# A nanobody against ribosomal protein uL23

The surface this nanobody covers on uL23, a large ribosomal subunit protein from Mycoplasma capricolum subsp. capricolum, is built from helices, a short stretch of strand and neighbouring loops. It mixes nonpolar side chains with lysines and acidic residues.

Target sequence: MHITEVLKKPVLTEKSFAGHKDNVYTFLVDKKANKVQIKKTFEEIFEVKVESVRTINYDAKEKRLGKYVGKKPSYKKAIITLKEGQKLDVLSDL

Starting nanobody: QVQLVESGGGMVQPGGSLRLSCAASGFTLRTLQDHWVRRAPGKGPEWVSTIDVSDGDTSYADSVEGRFTISRDNAKNTLYLQMNSLKPEDTALYYCAKLALTPRRKMRYYWGQGTQVTVSS

Folding the sequences together gives this model.
Amino acid sequence: MHITEVLKKPVLTEKSFAGHKDNVYTFLVDKKANKVQIKKTFEEIFEVKVESVRTINYDAKEKRLGKYVGKKPSYKKAIITLKEGQKLDVLSDL
Amino acid sequence: QVQLVESGGGMVQPGGSLRLSCAASGFTLRTLQDHWVRRAPGKGPEWVSTIDVSDGDTSYADSVEGRFTISRDNAKNTLYLQMNSLKPEDTALYYCAKLALTPRRKMRYYWGQGTQVTVSS
């Protein structure tokens, strides 16, 4: 899996942004990516050291379209904790 | 070299409106997401809004939802923040940030210098 296919985009909400003070960041990731792939990709892209990765899977929800079943895409969130002393550049220059 | 320049800040009375712009120069990279972040005096940075370039999906902090609108001109790669019903607590230095794909297929954040918004009687 190519590194740009593992990390899709940041998930920014008031809750996830509040986690930044604790070096916790939330990203949408490819549903097939495992924790090792996510850690390696994140460290390479942002040039930081990762302490841990937690993942949350959101299964596809079936949705009726008349007599046929439609499907919302499933997705995976990664909750990434950086090692002490590390920071993403997004916040460090403010 | 890449430069992001915010503009449109200023002084305004409570209830007023401002429109911030973020222009990119020397920026040939593919932008993935644009953000507005603000820093009030004596406080840490606060996320304000995000727009995803690929699908146009937007999100806002609760404190600004319904009052602020993020948008972009895709042809010019210019980011906007329309701020309505401004309150004294919106007083801050407003930064734009662009998440872009670099030539080596890595992601990097690029920041502007900020534009000051002051809301006071």
């Amino acid at each position: 899996m190519h590194i740009t296919e593992v990390l899709k985009k940041p998930v920014l909400t008031e809750k996830s942004f509040a986690g930044h003070k604790d070096n916790v960041y939330t990203f949408l990731v490819d549903k097939k990516a495992n924790k090792v792939q996510i850690k390696k990709t994140f460290e390479e892209i942002f040039e930081v050291k990762v302490e841990s990765v937690r993942t949350i899977n959101y299964d596809a929800k079936e949705k009726r379209l008349g007599k046929y079943v439609g499907k919302k895409p499933s997705y995976k969130k990664a909750i990434i904790t950086l090692k002490e002393g590390q920071k993403l550049d997004v916040l460090s220059d403010l | 070299q890449v430069q992001l320049v915010e503009s449109g800040g200023g002084m305004v009375q409570p209830g007023g409106s401002l429109r911030l712009s973020c222009a990119a120069s020397g920026f040939t990279l593919r932008t993935l997401q644009d953000h507005w972040v603000r820093r009030a005096p004596g406080k840490g940075p606060e996320w304000v809004s995000t727009i995803d370039v690929s699908d146009g999906d937007t999100s806002y902090a609760d404190s600004v939802e319904g009052r602020f609108t993020i948008s972009r001109d895709n042809a010019k790669n210019t980011l906007y923040l329309q701020m309505n019903s401004l309150k004294p607590e919106d007083t801050a230095l407003y930064y734009c940030a662009k998440l872009a794909l670099t030539p080596r297929r890595k992601m990097r954040y690029y920041w502007g210098q900020g534009t000051q918004v002051t809301v006071s009687s």

Numbering is sequential along each chain and follows no antibody scheme. All structures and binding outcomes here come from computation, and none has been measured.

At the start, the binder's framework lies against target L12, T13, E14, F17, V90, L91 and L94. Among its binding loops, CDR1 meets target P10 and L12, CDR2 pairs with K9, and CDR3 reaches P10, E44, I45, F46 and V90. Each mutant is made from and compared with the working design, the best so far.

## R105→N

Binder R105, in CDR3, grazes target H2 and T4. Judged against the working design, asparagine confers no change in predicted binding. It brushes target I3, T4 and I45, apparently trading one marginal contact for another.

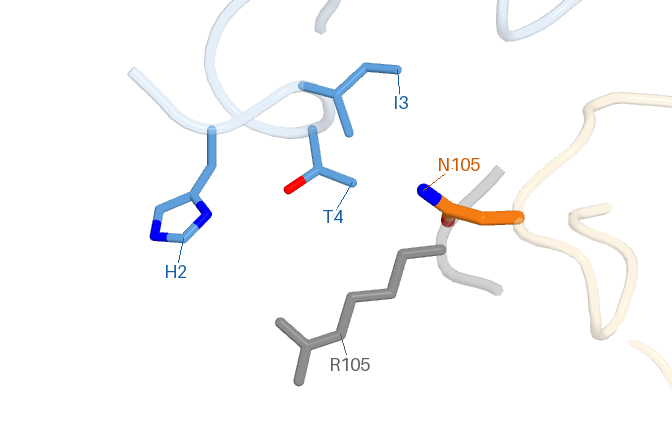
R105→N near target H2, I3 and T4, with the old side chain gray, the new one orange and target residues blue. These views use one predicted model apiece and draw its polar contacts as dashes; the text counts only contacts that most of the models share.

## T31→V/L32→P/T102→P

Binder T31 and L32 in CDR1 and T102 in CDR3 have no lasting contact with the target. Against the working design, this mutant likely ties on modelled binding. The new residues also stay clear, and a contact gained between binder Y109 and target L91 brings no evident benefit.

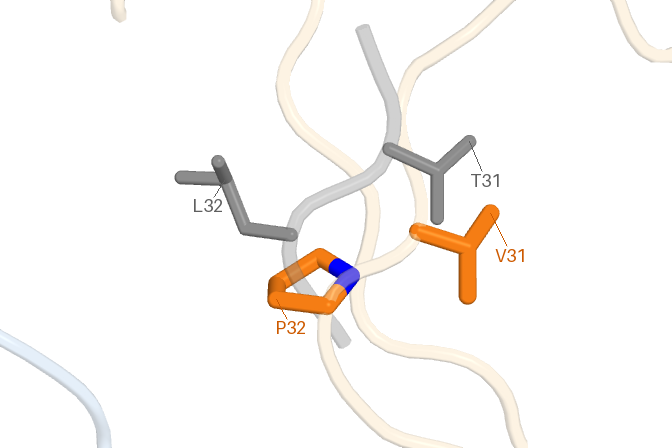
L32→P and T31→V, with no target residue close enough to draw.

## R105→H

Histidine puts a ring where binder R105 skims target H2 and T4. The computed verdict is that the change is inconsequential. The ring rests against target I3 and T4, which suggests that closer packing here is worth little.

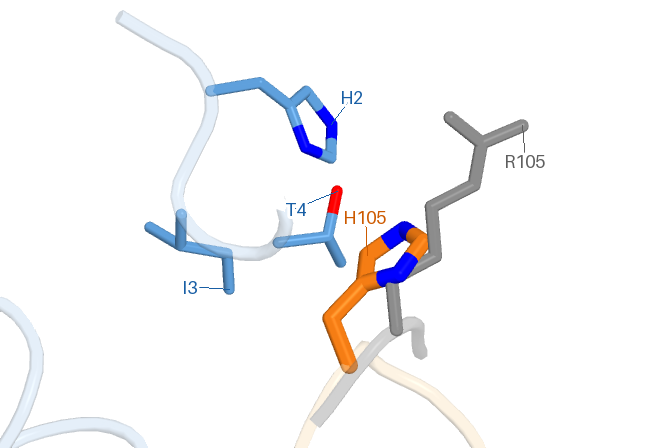
R105→H near target H2, I3 and T4.

## T50→L/R105→Y/Y109→F

Binder T50 in CDR2 grazes target L12, while in CDR3, R105 skims target H2 and T4 and Y109 lies against target F46 and V90. The prediction flags a possible affinity loss. The mutant cannot be placed reliably on the target, so neither the lost hydroxyls at 50 and 109 nor the new ring at 105 can be singled out.

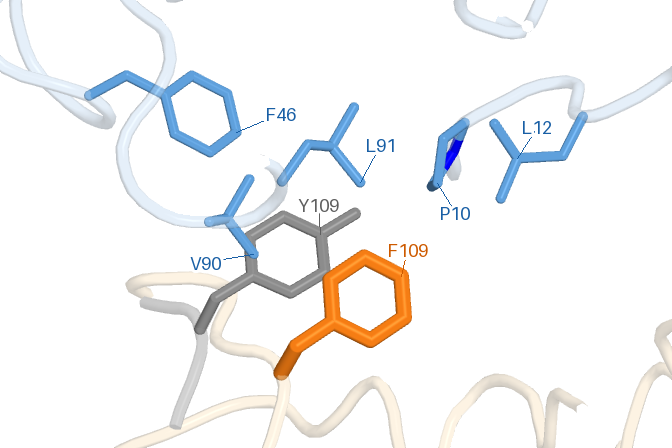
Y109→F with target P10, L12, F46, V90 and L91.

## R105→S

Serine removes the length and charge of binder R105, which lightly touches target H2 and T4. This mutant shows no change in computed affinity. Serine brushes target I3 and I45, binder D57 gains a salt bridge to target K9, and binder M107 a backbone hydrogen bond to target I45. The arginine appears dispensable.

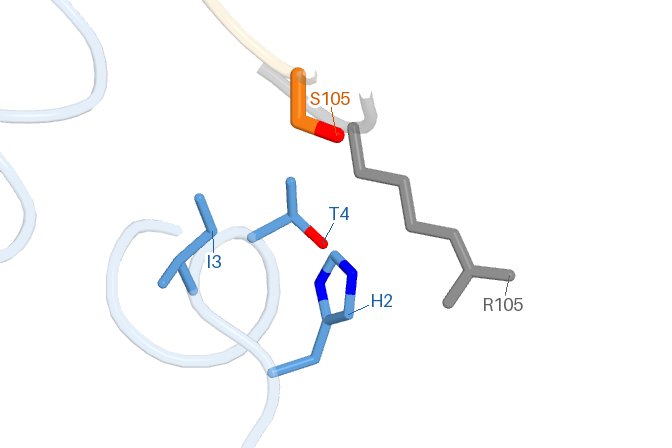
R105→S near target H2, I3 and T4.

## D57→Y

Binder D57, in CDR2, makes only glancing contact with target K9. Judged against the working design, tyrosine leaves expected binding about the same. It finds no regular partner, and the aspartate probably contributes little.

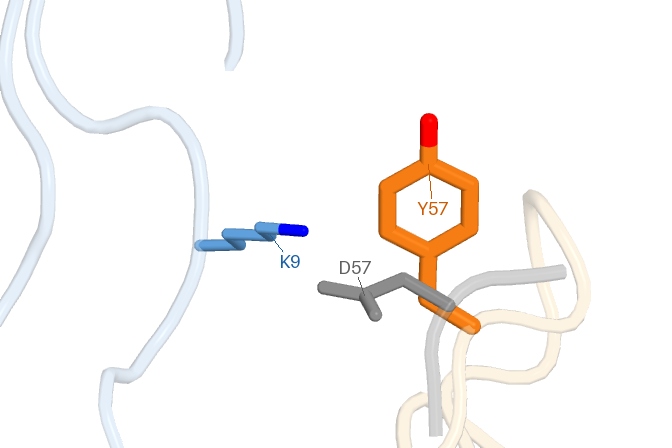
D57→Y near target K9.

## R105→N/M107→Q

In CDR3, binder R105 grazes target H2 and T4, and M107 leans on target I45. The pair likely ties with the working design on predicted binding. Q107 lies against target I45 and F46 and forms a backbone-to-backbone hydrogen bond with I45, but these additions seem insufficient to matter. The starting sequence remains the working design.

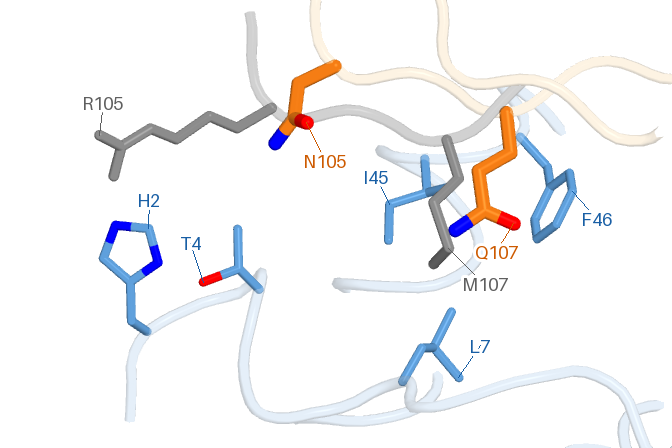
M107→Q and R105→N with target H2, T4, L7, I45 and F46.

## L101→E/M107→Q

Binder L101, in CDR3, has no regular target partner, while M107 rests on target I45. The computed verdict is beneficial, and both substitutions enter the working design.

Q107 again bonds to the backbone of target I45 and touches I45 and F46, while E101 stays free of the target. Binder K106 gains a salt bridge to target E44, and binder Y109 meets target L88. The previous tie hints that E101 matters, perhaps by shifting the loop, but it is not tested alone.

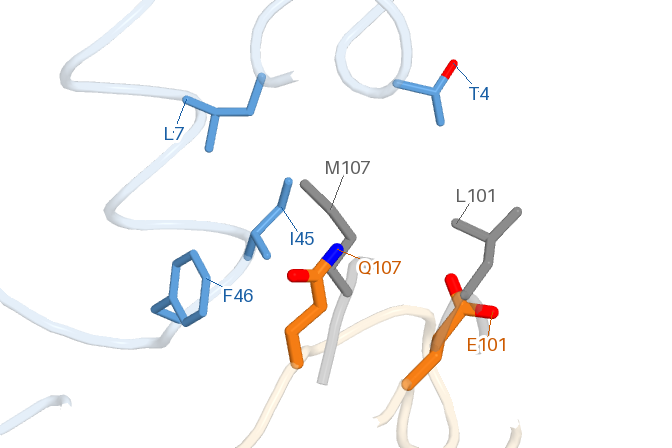
M107→Q and L101→E with target T4, L7, I45 and F46.

## K106→Q

Binder K106, in CDR3, forms a salt bridge with target E44, hydrogen-bonds to its backbone, and lies along E44, I45 and E47. The model flags a possible affinity loss for glutamine. The hydrogen bond and the contacts with I45 and E47 survive, but the salt bridge goes, and binder Y109 leaves target L88. A positive charge probably suits this acidic patch better than a neutral amide.

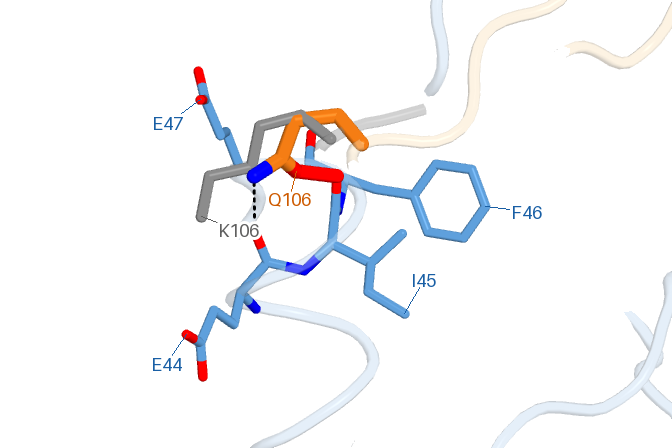
K106→Q with target E44, I45, F46 and E47.

## D55→E/R105→S/Q107→Y

Binder D55 in CDR2 grazes target K9, R105 now rests on target T4, and Q107 holds target I45 and F46. This mutant shows a large loss in computed affinity, and no dependable bound arrangement emerges. Since serine at 105 is tolerated in the starting design, the bulky tyrosine is a plausible cause, though the longer acid at 55 may contribute.

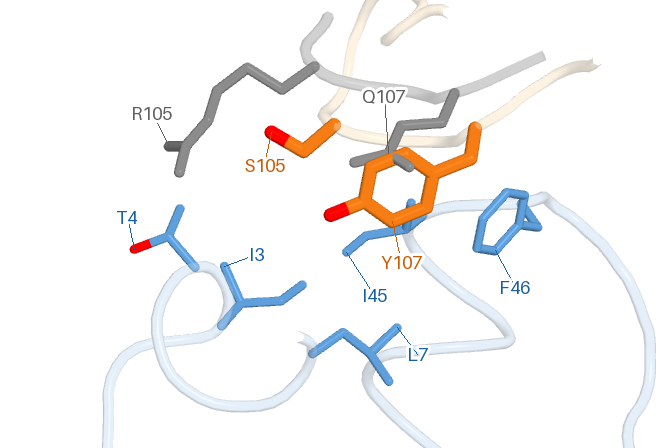
Q107→Y and R105→S laid onto the earlier design's pose, with target I3, T4, L7, I45 and F46.

## Q33→Y/K106→D

Binder Q33, in CDR1, sits against target P10, and K106 pairs with target E44. Judged against the working design, the substitutions confer greatly diminished predicted binding. The docking is uncertain. Aspartate would plausibly be repelled by target E44 and E47, in keeping with the glutamine result, but tyrosine may also crowd P10.

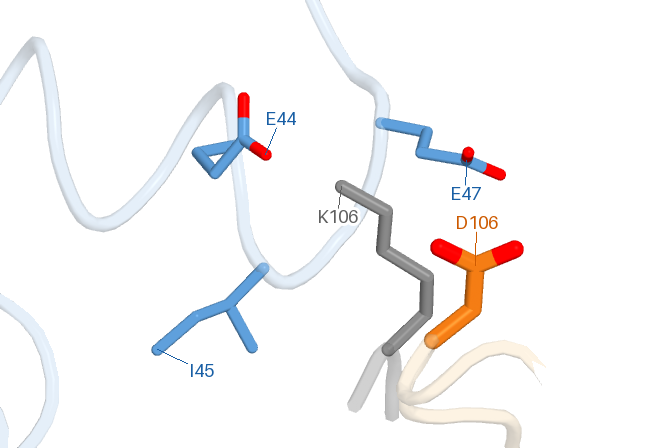
K106→D laid onto the earlier design's pose, with target E44, I45 and E47.

## L99→D

Binder L99, in CDR3, covers target P10. Against the working design, aspartate likely loses on modelled binding. Its contacts cannot be assigned with confidence, but burying a carboxylate against a nonpolar proline ring would probably strip away water without supplying a polar partner.

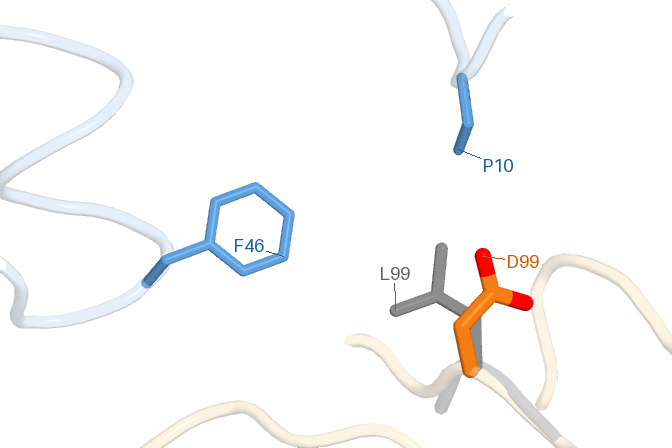
L99→D laid onto the earlier design's pose, with target P10 and F46.

## L32→V

Binder L32, in CDR1, makes no persistent target contact. The computed verdict on valine is beneficial, and it is carried forward. Valine also stays off the target, but binder Q33 gains a hydrogen bond to the backbone of target P10, binder P45 meets target S92, and binder L99 reaches target F46. The smaller, β-branched residue may seat its neighbours better, an effect not seen in the earlier mutant containing proline here.

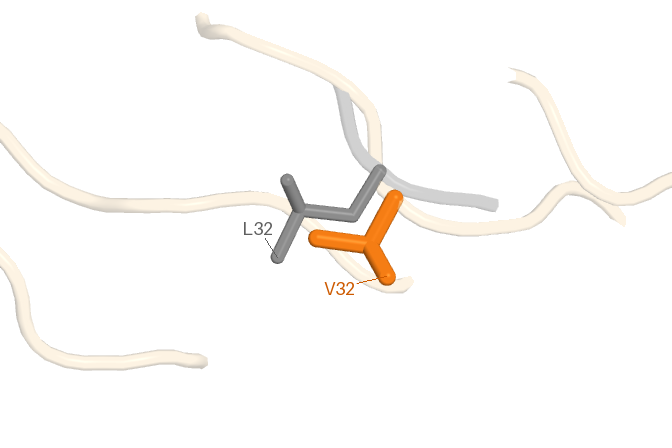
L32→V, with no target residue close enough to draw.

## D55→L/S59→R/R108→G

In CDR2, binder D55 now forms a salt bridge with target K9, and S59 grazes target L12. In CDR3, binder R108 pairs with target E47. The prediction flags a possible large affinity loss, with no trustworthy placement of the mutant. Removing these charge pairs is a reasonable explanation, though arginine's bulk or glycine's flexibility could share the blame.

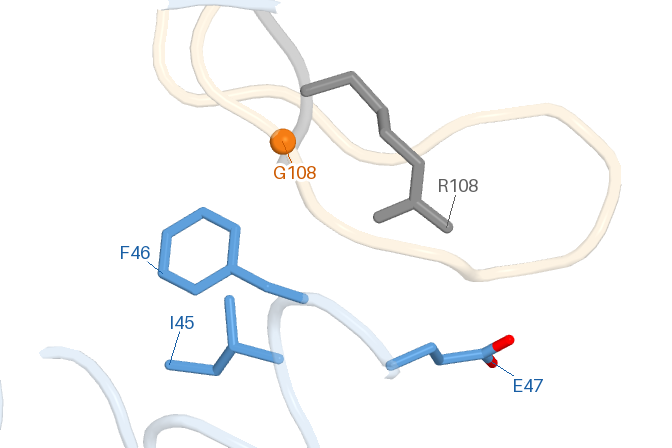
R108→G with target I45, F46 and E47.

## S54→D/T102→L/R105→N

Binder S54 in CDR2 and T102 and R105 in CDR3 all lack stable target contacts at this stage. This mutant shows a gain in computed affinity and becomes the working design. D54 and L102 remain unengaged, and N105 only brushes target I3, T4 and I45. The contacts do not explain the gain, and no single substitution can claim it.

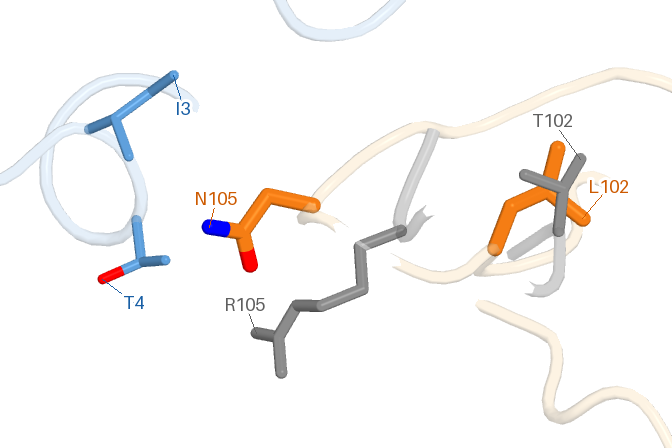
R105→N and T102→L with target I3 and T4.

## Q107→L

Binder Q107 lies against target I45 and F46, with its backbone bonded to that of I45. Judged against the working design, leucine confers greatly diminished predicted binding. Yet it keeps these interactions and adds target I3, while binder R30 reaches target H2. The contacts do not account for the loss, although a branched side chain may fit this site poorly.

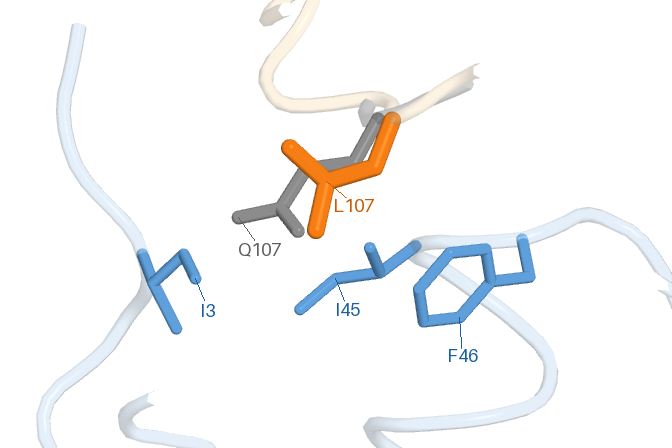
Q107→L with target I3, I45 and F46.

## Q107→M

This substitution restores the original residue where binder Q107 meets target I45 and F46. Against the working design, it likely ties on modelled binding, so glutamine stays. Methionine keeps the same packing and backbone bond, suggesting that a flexible, unbranched shape matters more than the amide.

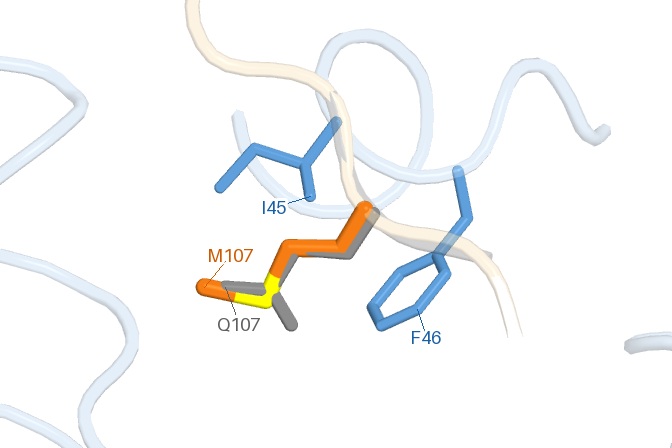
Q107→M with target I45 and F46.

## The resulting design

The best design carries L32→V/S54→D/L101→E/T102→L/R105→N/M107→Q. Its predicted binding is far better than that of the start, and its interface is modelled with confidence.

Final sequence: QVQLVESGGGMVQPGGSLRLSCAASGFTLRTVQDHWVRRAPGKGPEWVSTIDVDDGDTSYADSVEGRFTISRDNAKNTLYLQMNSLKPEDTALYYCAKLAELPRNKQRYYWGQGTQVTVSS

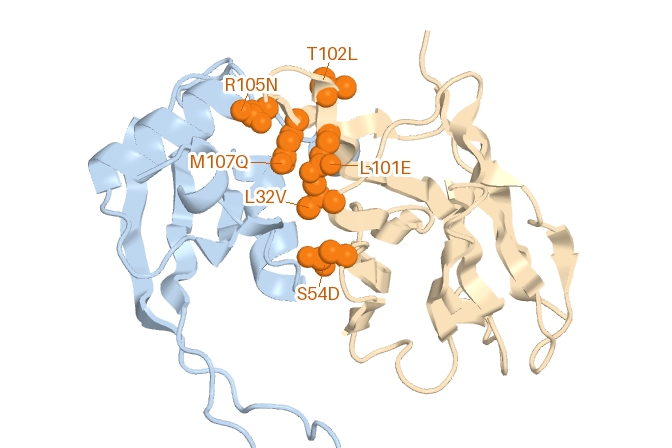
The whole final complex, with the target pale blue, the binder pale orange and side chains that differ from the start as orange spheres.

## What this target wants from a binder

The predictions favor a CDR3 that matches the target's stretch from E44 to E47 in charge and shape. Binder position 106 does best with lysine beside target E44, and 107 with an unbranched glutamine or methionine along target I45 and F46. Nearby, the best model has nonpolar binder L99 over target P10 and F46, binder Q33 bonded to the P10 backbone, and acidic binder D52 and D55 paired with target K9.

That model also keeps a broad, largely nonpolar contact. Binder H35, V37, P45, W47, Y95, Y109 and W111 together cover target L12, F17, L88, V90, L91 and L94, though none is tested by a single substitution.

The predictions disfavor losing the positive charge at binder 106, an acid at 99 and leucine at 107. Tyrosine at 33 or 107 and removal of the charges at 55 and 108 are suspect, but appear only in combinations. Binder 57 and 105 tolerate the single substitutions tried. Added contacts alone are a poor guide, and every predicted gain includes a change at a loop residue with no lasting target contact, so such positions deserve attention alongside the interface itself.